Editing a minibinder against a bacterial putative pre-16S rRNA nuclease

The target, a putative pre-16S rRNA nuclease: MKILGIDYGRKKMGLAIAIEKLAEPYDVIRIQKAGEATTKIGEIVKKEGVERVVVGISEGAMGAETRSFGKRLSGRLGIKVEFWDETLSTQDSQALSIEAGLSRKKRRGLEDAFAAAVMLQSYLERR

The starting binder, 64 residues long: SIKEKIESLKERIKRQEKWLEFGKELIKETKDPKKKRKLKRYNKQAVKAHKKVIKELKEAIKKQ

Modelled complex:
């Protein structure tokens, strides 16, 4: 079973894929229009043979927006979407960003995907 | 096909190498002990998977 993990964000999202028992960073997607996220994720789901999506969620204002995104994704793709509470996701990745121009751009790409992978790995270890 | 499996394994290894390098930096910079332990635990699993995938690639190349 392949599971896609999503670290939700309005303008960019980190993606990870779990193969067997290990979550691995996959990619970062950038979003300019509301419908664009589900289209790009749908292409990845098809390409990789993803059977389940796990969206990282934390309590607070962003939580409601994240739940709405997950519902739209489930409805558009016809795929099971679960939410997983995470404490290490975007906040930790952003706080550790290095303040160098070119290095920052490289690290931001890996940083968001890393956060998705850590979130998804904790989901896999929930039992 | 064996050729498709080899290409898929090579792509996975390339992603793993990026991840391992960034993960080392993130662990180094993380101050919160709970988050640092979680990152270290994850990194150990990632290293194990990396070695396994490299072995799988070598075996697939031998069978080509």

Two binder helices meet the target. On helix 1, Trp19, Phe22 and Leu26 gather around target Phe114, while Arg12 and Gln16 make polar contacts with target Glu24. On helix 2, Leu39 also reaches target Phe114, Tyr42 hydrogen-bonds to the backbone of target Ala23, and Lys35 and Arg41 pair with target Asp92 and Glu125.

All structures and binding effects here are computed predictions, not measurements. Each mutant is compared with its parent, the best design so far.

1. What does Glu29Arg do on helix 1? Result: predicted binding is about unchanged. Glutamate only grazes target Leu96, whereas arginine hydrogen-bonds to the backbone of target Ala100. Binder Glu56 also comes near the like-charged target Glu20, which may offset that bond. The edit is not kept.

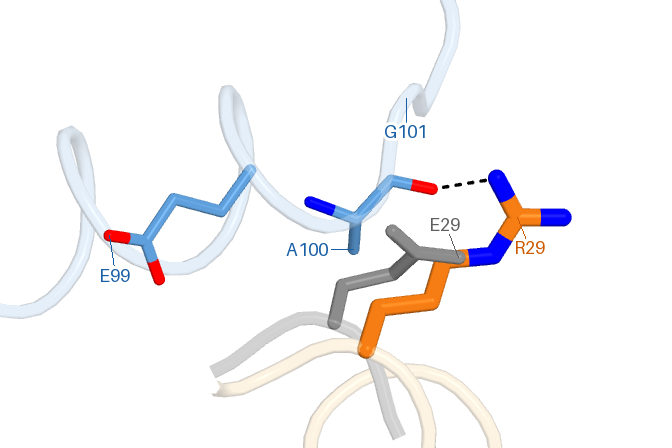
Glu29Arg near target Glu99, Ala100 and Gly101, with the parent laid onto the new pose, the old side chain gray, the new orange and target residues blue. These views use one predicted model apiece and draw its polar contacts as dashes; the text follows the consensus of the predictions, so the two can differ.

2. How does Phe22His, a more polar ring on helix 1, fare? Result: it is predicted to leave binding much the same. Histidine retains phenylalanine's contacts with target Arg107, Leu110 and Phe114, losing Glu111, so another flat ring seems an adequate substitute. The parent stays.

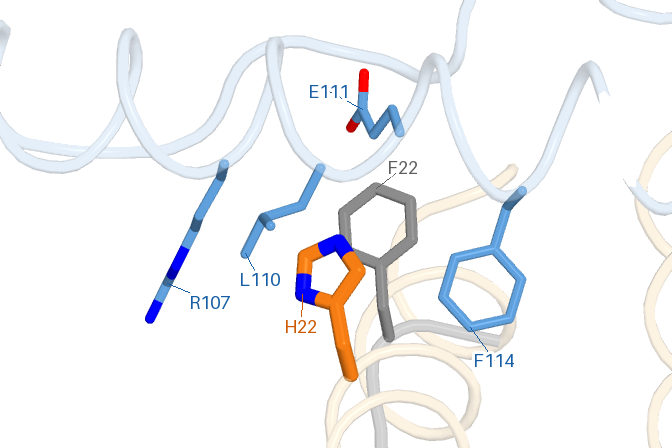
Phe22His beside target Arg107, Leu110, Glu111 and Phe114.

3. What happens when Leu39Gly removes a helix 2 side chain? Result: little change in binding is predicted. Both this position and binder Trp19 lose contact with target Phe114, suggesting that those contacts are dispensable here. Leucine is retained.

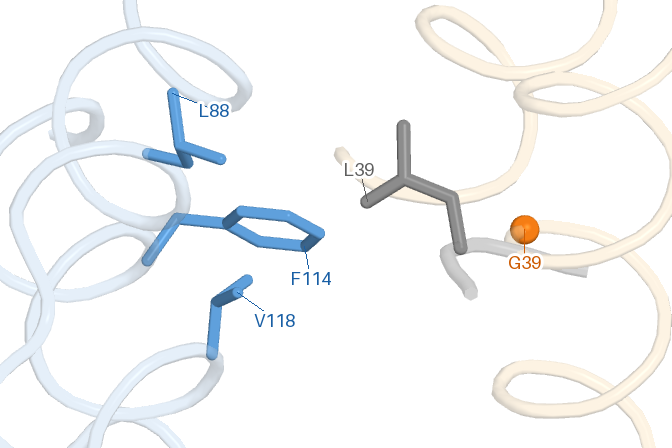
Leu39Gly with target Leu88, Phe114 and Val118.

4. Does Thr30Leu, in the binder's loop, matter? Result: predicted binding holds steady. Leucine rests against target Leu96, which threonine only brushes, but the added hydrophobic contact brings no clear advantage. The edit is dropped.

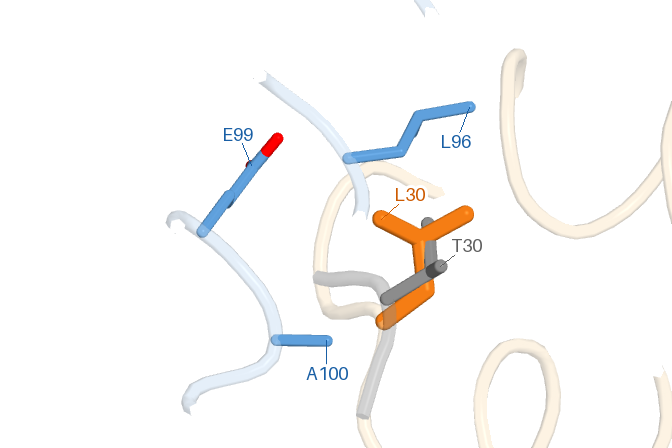
Thr30Leu near target Leu96, Glu99 and Ala100, with the parent laid onto the new pose.

5. What comes of Trp19Ala + Glu25Asp + Gln45Glu + Lys55Ala? Result: the set is predicted to impair binding severely. The mutant cannot be placed reliably on the target. In the parent, Trp19 lies against target Pro25, Ala113 and Phe114, and Gln45 engages target Gln121 and Glu125, while binder Glu25 and Lys55 make no lasting contact. Losing the large ring is a plausible cause, but the edits are confounded. None is kept.

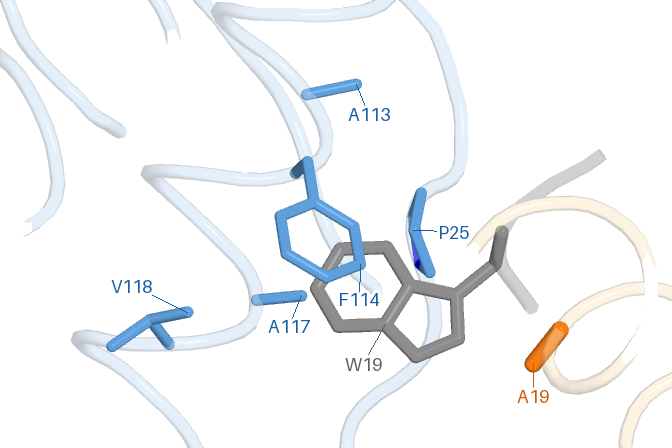
Trp19Ala with target Pro25, Ala113, Phe114, Ala117 and Val118.

6. What about Glu29Ala? Result: the edit is predicted to be neutral for binding. Like glutamate, alanine only skims target Leu96, along with nearby Glu99. Acidic, basic and small residues all perform alike, so this position appears peripheral. The parent stands.

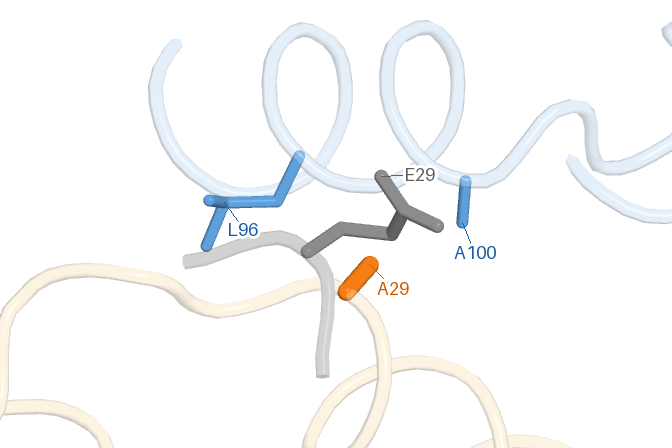
Glu29Ala near target Leu96 and Ala100.

7. What does Gln45Glu do alone? Result: no appreciable effect on binding is predicted. This helix 2 position gives up its packing against target Gln121 and its hydrogen bond to Glu125, leaving a faint touch on target Leu22. The edit is not kept, and by itself does not account for mutant 5.

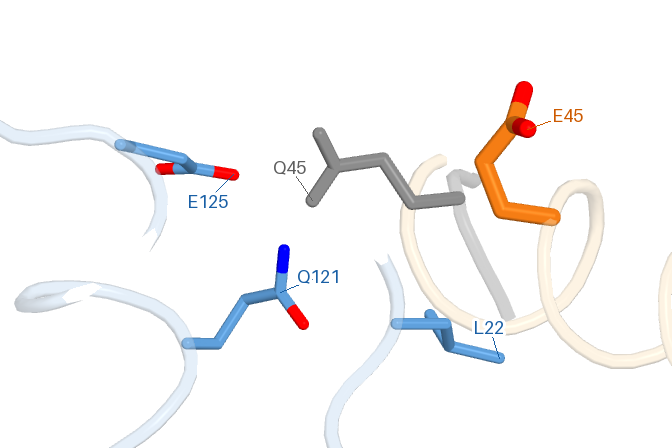
Gln45Glu with target Leu22, Gln121 and Glu125.

8. How does helix 1 respond to Arg15Val? Result: predicted binding stays level. Arginine only just reaches target Glu24, Pro25 and Tyr26, and the shorter valine has no regular partner, so there was probably little to lose. Arginine remains.

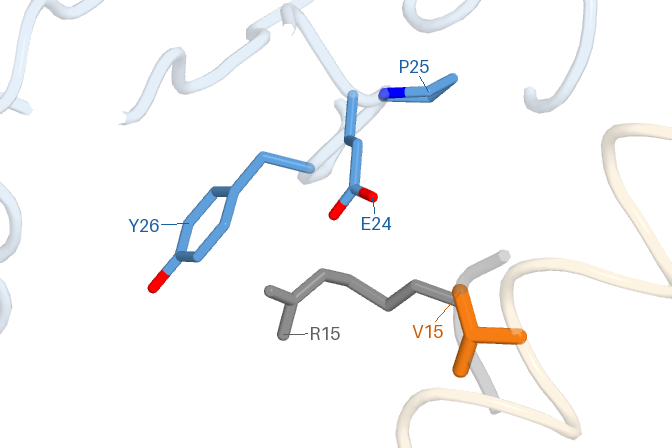
Arg15Val beside target Glu24, Pro25 and Tyr26.

9. What is the effect of Trp19Val? Result: it is predicted to impair binding greatly. No dependable bound arrangement emerges. A small branched side chain presumably cannot cover target Pro25, Ala113 and Phe114 as the broad indole ring does. This parent appears to rely on that anchor, and keeps it.

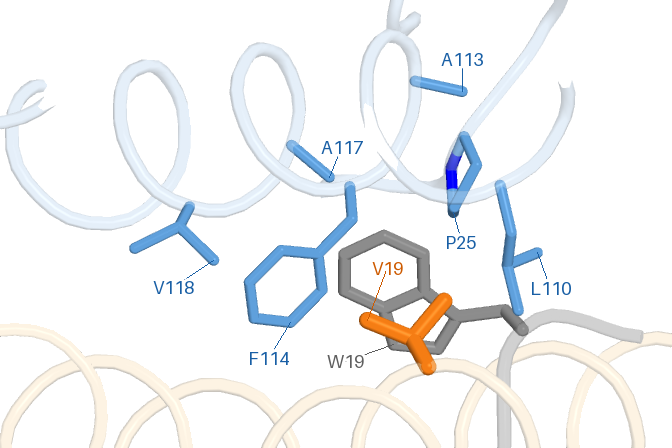
Trp19Val with target Pro25, Leu110, Ala113, Phe114, Ala117 and Val118.

10. What does Gly23Val do on helix 1? Result: the edit is predicted to improve binding. Direct contacts do not explain it, since glycine grazes target Phe114 and valine has no consistent partner. Replacing a flexible glycine may steady the helix or adjust its seating. Elsewhere, binder Glu11 gains a salt bridge to target Lys47 and binder Tyr42 meets target Leu22, though some other packing is lost. This mutant becomes the parent.

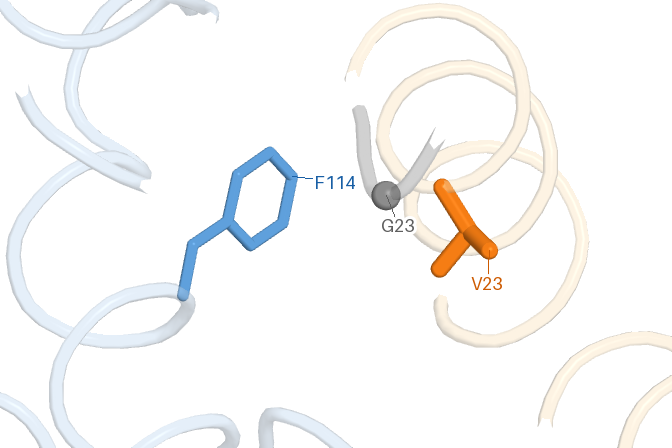
Gly23Val beside target Phe114.

11. How does Phe22Leu fare? Result: leucine is predicted to impair binding. Phenylalanine lies against target Arg107 and Phe114, while leucine keeps Phe114 and trades Arg107 for Leu102 and Leu110. Since histidine was tolerated in the earlier parent, a flat ring may matter more than hydrophobicity alone. Phenylalanine stays.

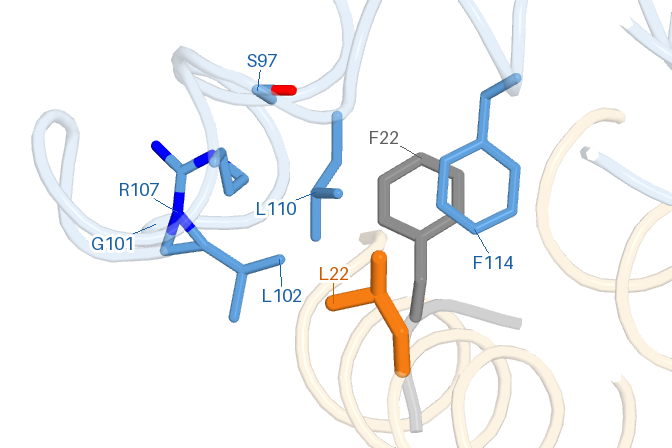
Phe22Leu among target Leu102, Arg107, Leu110 and Phe114.

12. What follows from Arg12Tyr + Lys18Tyr + Leu26His + Lys52Asn? Result: together they are predicted to impair binding sharply. The complex becomes too uncertain to read. In the parent, Arg12 forms a salt bridge with target Glu24, Lys18 leans on target Leu110, and Leu26 and Lys52 make only glancing contacts. Removing three positive charges, including the partner of Glu24, could be responsible, but no edit is isolated. All are discarded.

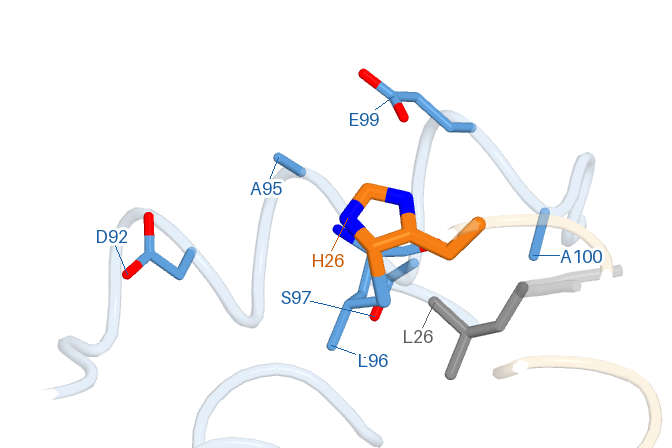
Leu26His near target Leu96, Ser97 and Ala100.

13. What does the charge reversal Lys18Asp do on helix 1? Result: it is predicted to improve binding. Aspartate keeps lysine's contact with target Leu110 and adds a salt bridge to target Arg108, suggesting that an acid better suits this basic stretch. The binder also shifts, bringing its Trp19 against target Val118 and its Arg15 into a hydrogen bond with the backbone of target Tyr26. The edit is carried forward.

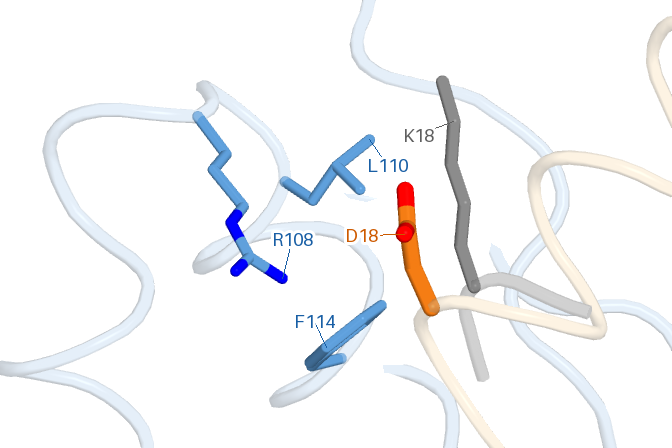
Lys18Asp with target Arg108, Leu110 and Phe114.

14. What comes of Trp19Ala + Lys35Thr + Lys38Trp + Ala49Met? Result: the combination is predicted to improve binding. The binder shifts again. Its Ala19 keeps target Pro25 but gives up Phe114, Ala117 and Val118. On helix 2, Lys38 hardly reached target Glu125, whereas Trp38 settles against target Gln94, Ile98, Val118 and Gln121. Binder Thr35 exchanges a salt bridge to target Asp92 for contact with Ile98, and binder Met49 extends to target Glu20 and Leu22, where alanine only brushed Leu22. The new helix 2 packing plausibly makes up for the old anchor, though the credit belongs to the set. All four edits enter the parent.

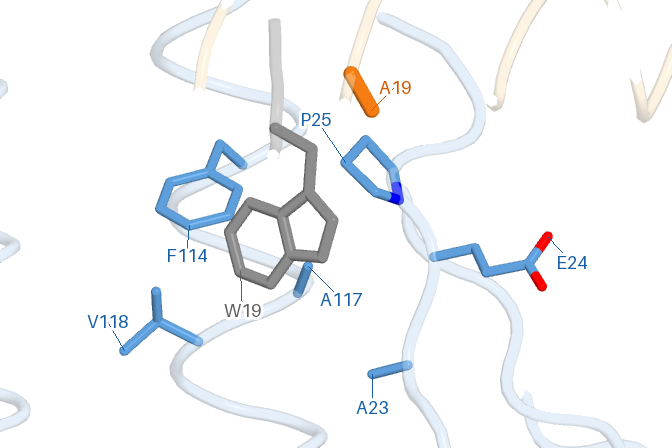
Trp19Ala with target Pro25, Phe114, Ala117 and Val118.

15. What is the effect of Trp38Gln? Result: this single edit is predicted to impair binding heavily. Glutamine holds none of tryptophan's contacts with target Gln94, Ile98, Val118 and Gln121, and extra packing along helix 1 does not compensate. A broad, largely nonpolar ring seems necessary to span this patch. Tryptophan is retained.

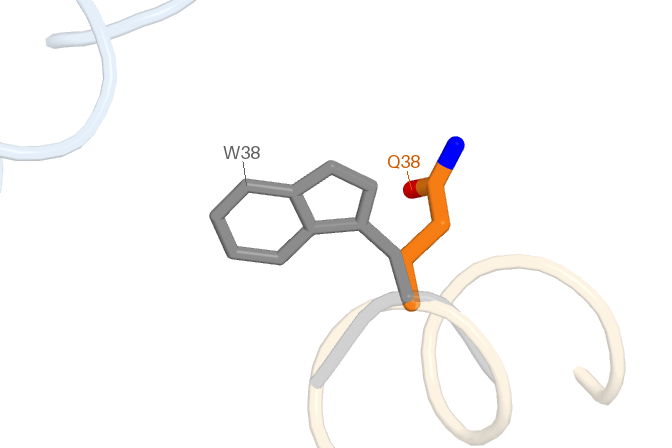
Trp38Gln, with the parent laid onto the new pose.

16. How does Arg12His + Glu25Tyr + Tyr42Phe + Gln45Val fare? Result: these edits are predicted to impair binding greatly. Binder His12 replaces the salt bridge to target Glu24 with a hydrogen bond and loses target Ile19. Binder Phe42 still meets target Leu22 and Phe114 but lacks the hydroxyl to bond with the Ala23 backbone. Binder Val45 keeps target Leu22, and binder Tyr25 merely grazes target Arg107. The altered polar contacts are the likeliest causes, though neither is tested alone. The parent stays.

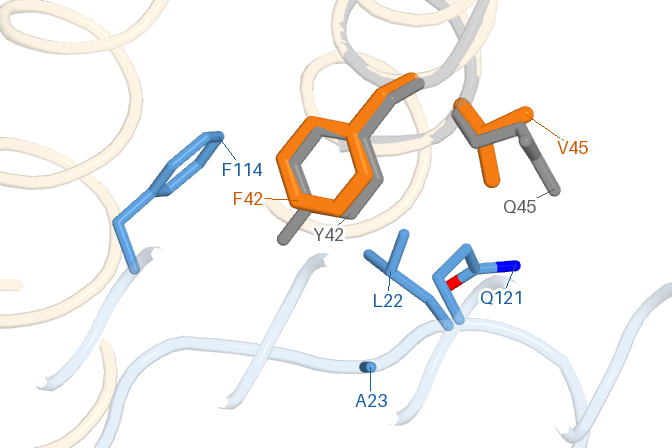
Tyr42Phe + Gln45Val near target Leu22, Ala23, Phe114 and Gln121, with the parent laid onto the new pose.

17. What happens with Arg15Met + Lys34Leu + Trp38His + Lys52Asn? Result: the set is predicted to impair binding severely. No trustworthy placement is found. In the parent, Arg15 rests on target Tyr26, Lys34 skims target Gln94, Lys52 pairs with target Glu20, and Trp38 covers the patch around target Ile98. Shrinking that ring would fit mutant 15 as an explanation, but the other edits may contribute. None is kept.

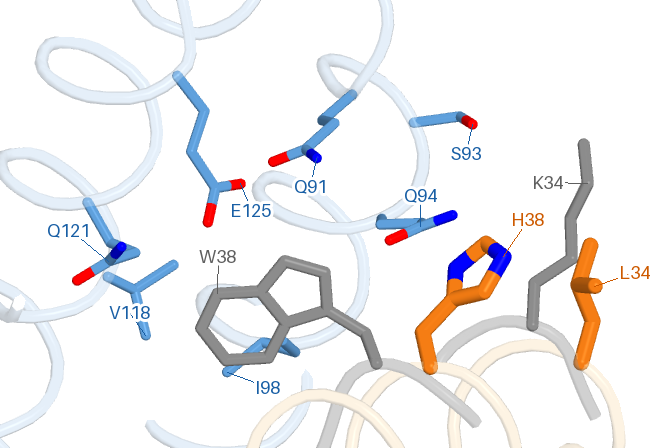
Trp38His + Lys34Leu near target Gln94, Ile98, Val118 and Gln121, with the mutant laid onto the parent's pose.

The best design is mutant 14, which carries Lys18Asp + Trp19Ala + Gly23Val + Lys35Thr + Lys38Trp + Ala49Met. It is predicted to bind far better than the start, with a confidently modelled interface.

Its sequence: SIKEKIESLKERIKRQEDALEFVKELIKETKDPKTKRWLKRYNKQAVKMHKKVIKELKEAIKKQ

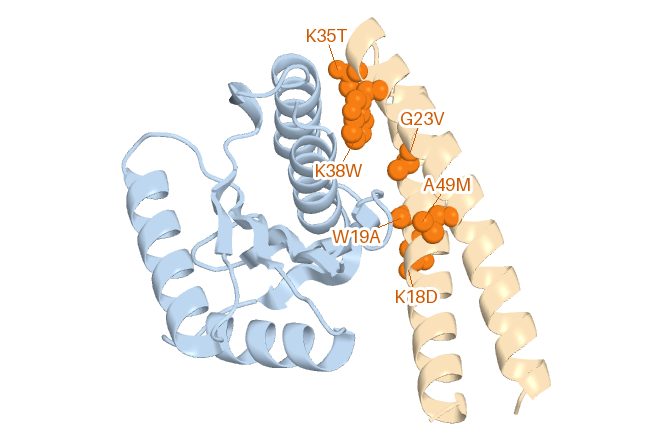
The final complex, with the target pale blue, the binder pale orange and side chains that differ from the start as orange spheres.

The predictions favor a large aromatic anchor on this target. Binder Trp19 supplies it at first, near target Pro25 and Phe114, and binder Trp38 supplies it in the final design, across target Gln94, Ile98, Val118 and Gln121. They also favor a ring at binder position 22, beside target Arg107 and Phe114, valine over glycine at 23, and aspartate over lysine at 18. In the final model, binder Val23 joins Leu26 and Leu39 against target Phe114, while the Asp18 salt bridge is no longer evident.

Along the target's strand and adjoining loop, the favored design offers polar partners: Arg12 and Gln16 for target Glu24, Tyr42 for the target Ala23 backbone, and Lys52 for target Glu20. Support for these, as for binder Thr35 and Met49, comes only from contacts and combined edits. Changes at binder positions 29 and 30 offer little predicted gain. The clearest thing to avoid is shrinking the anchoring tryptophan without supplying new packing elsewhere.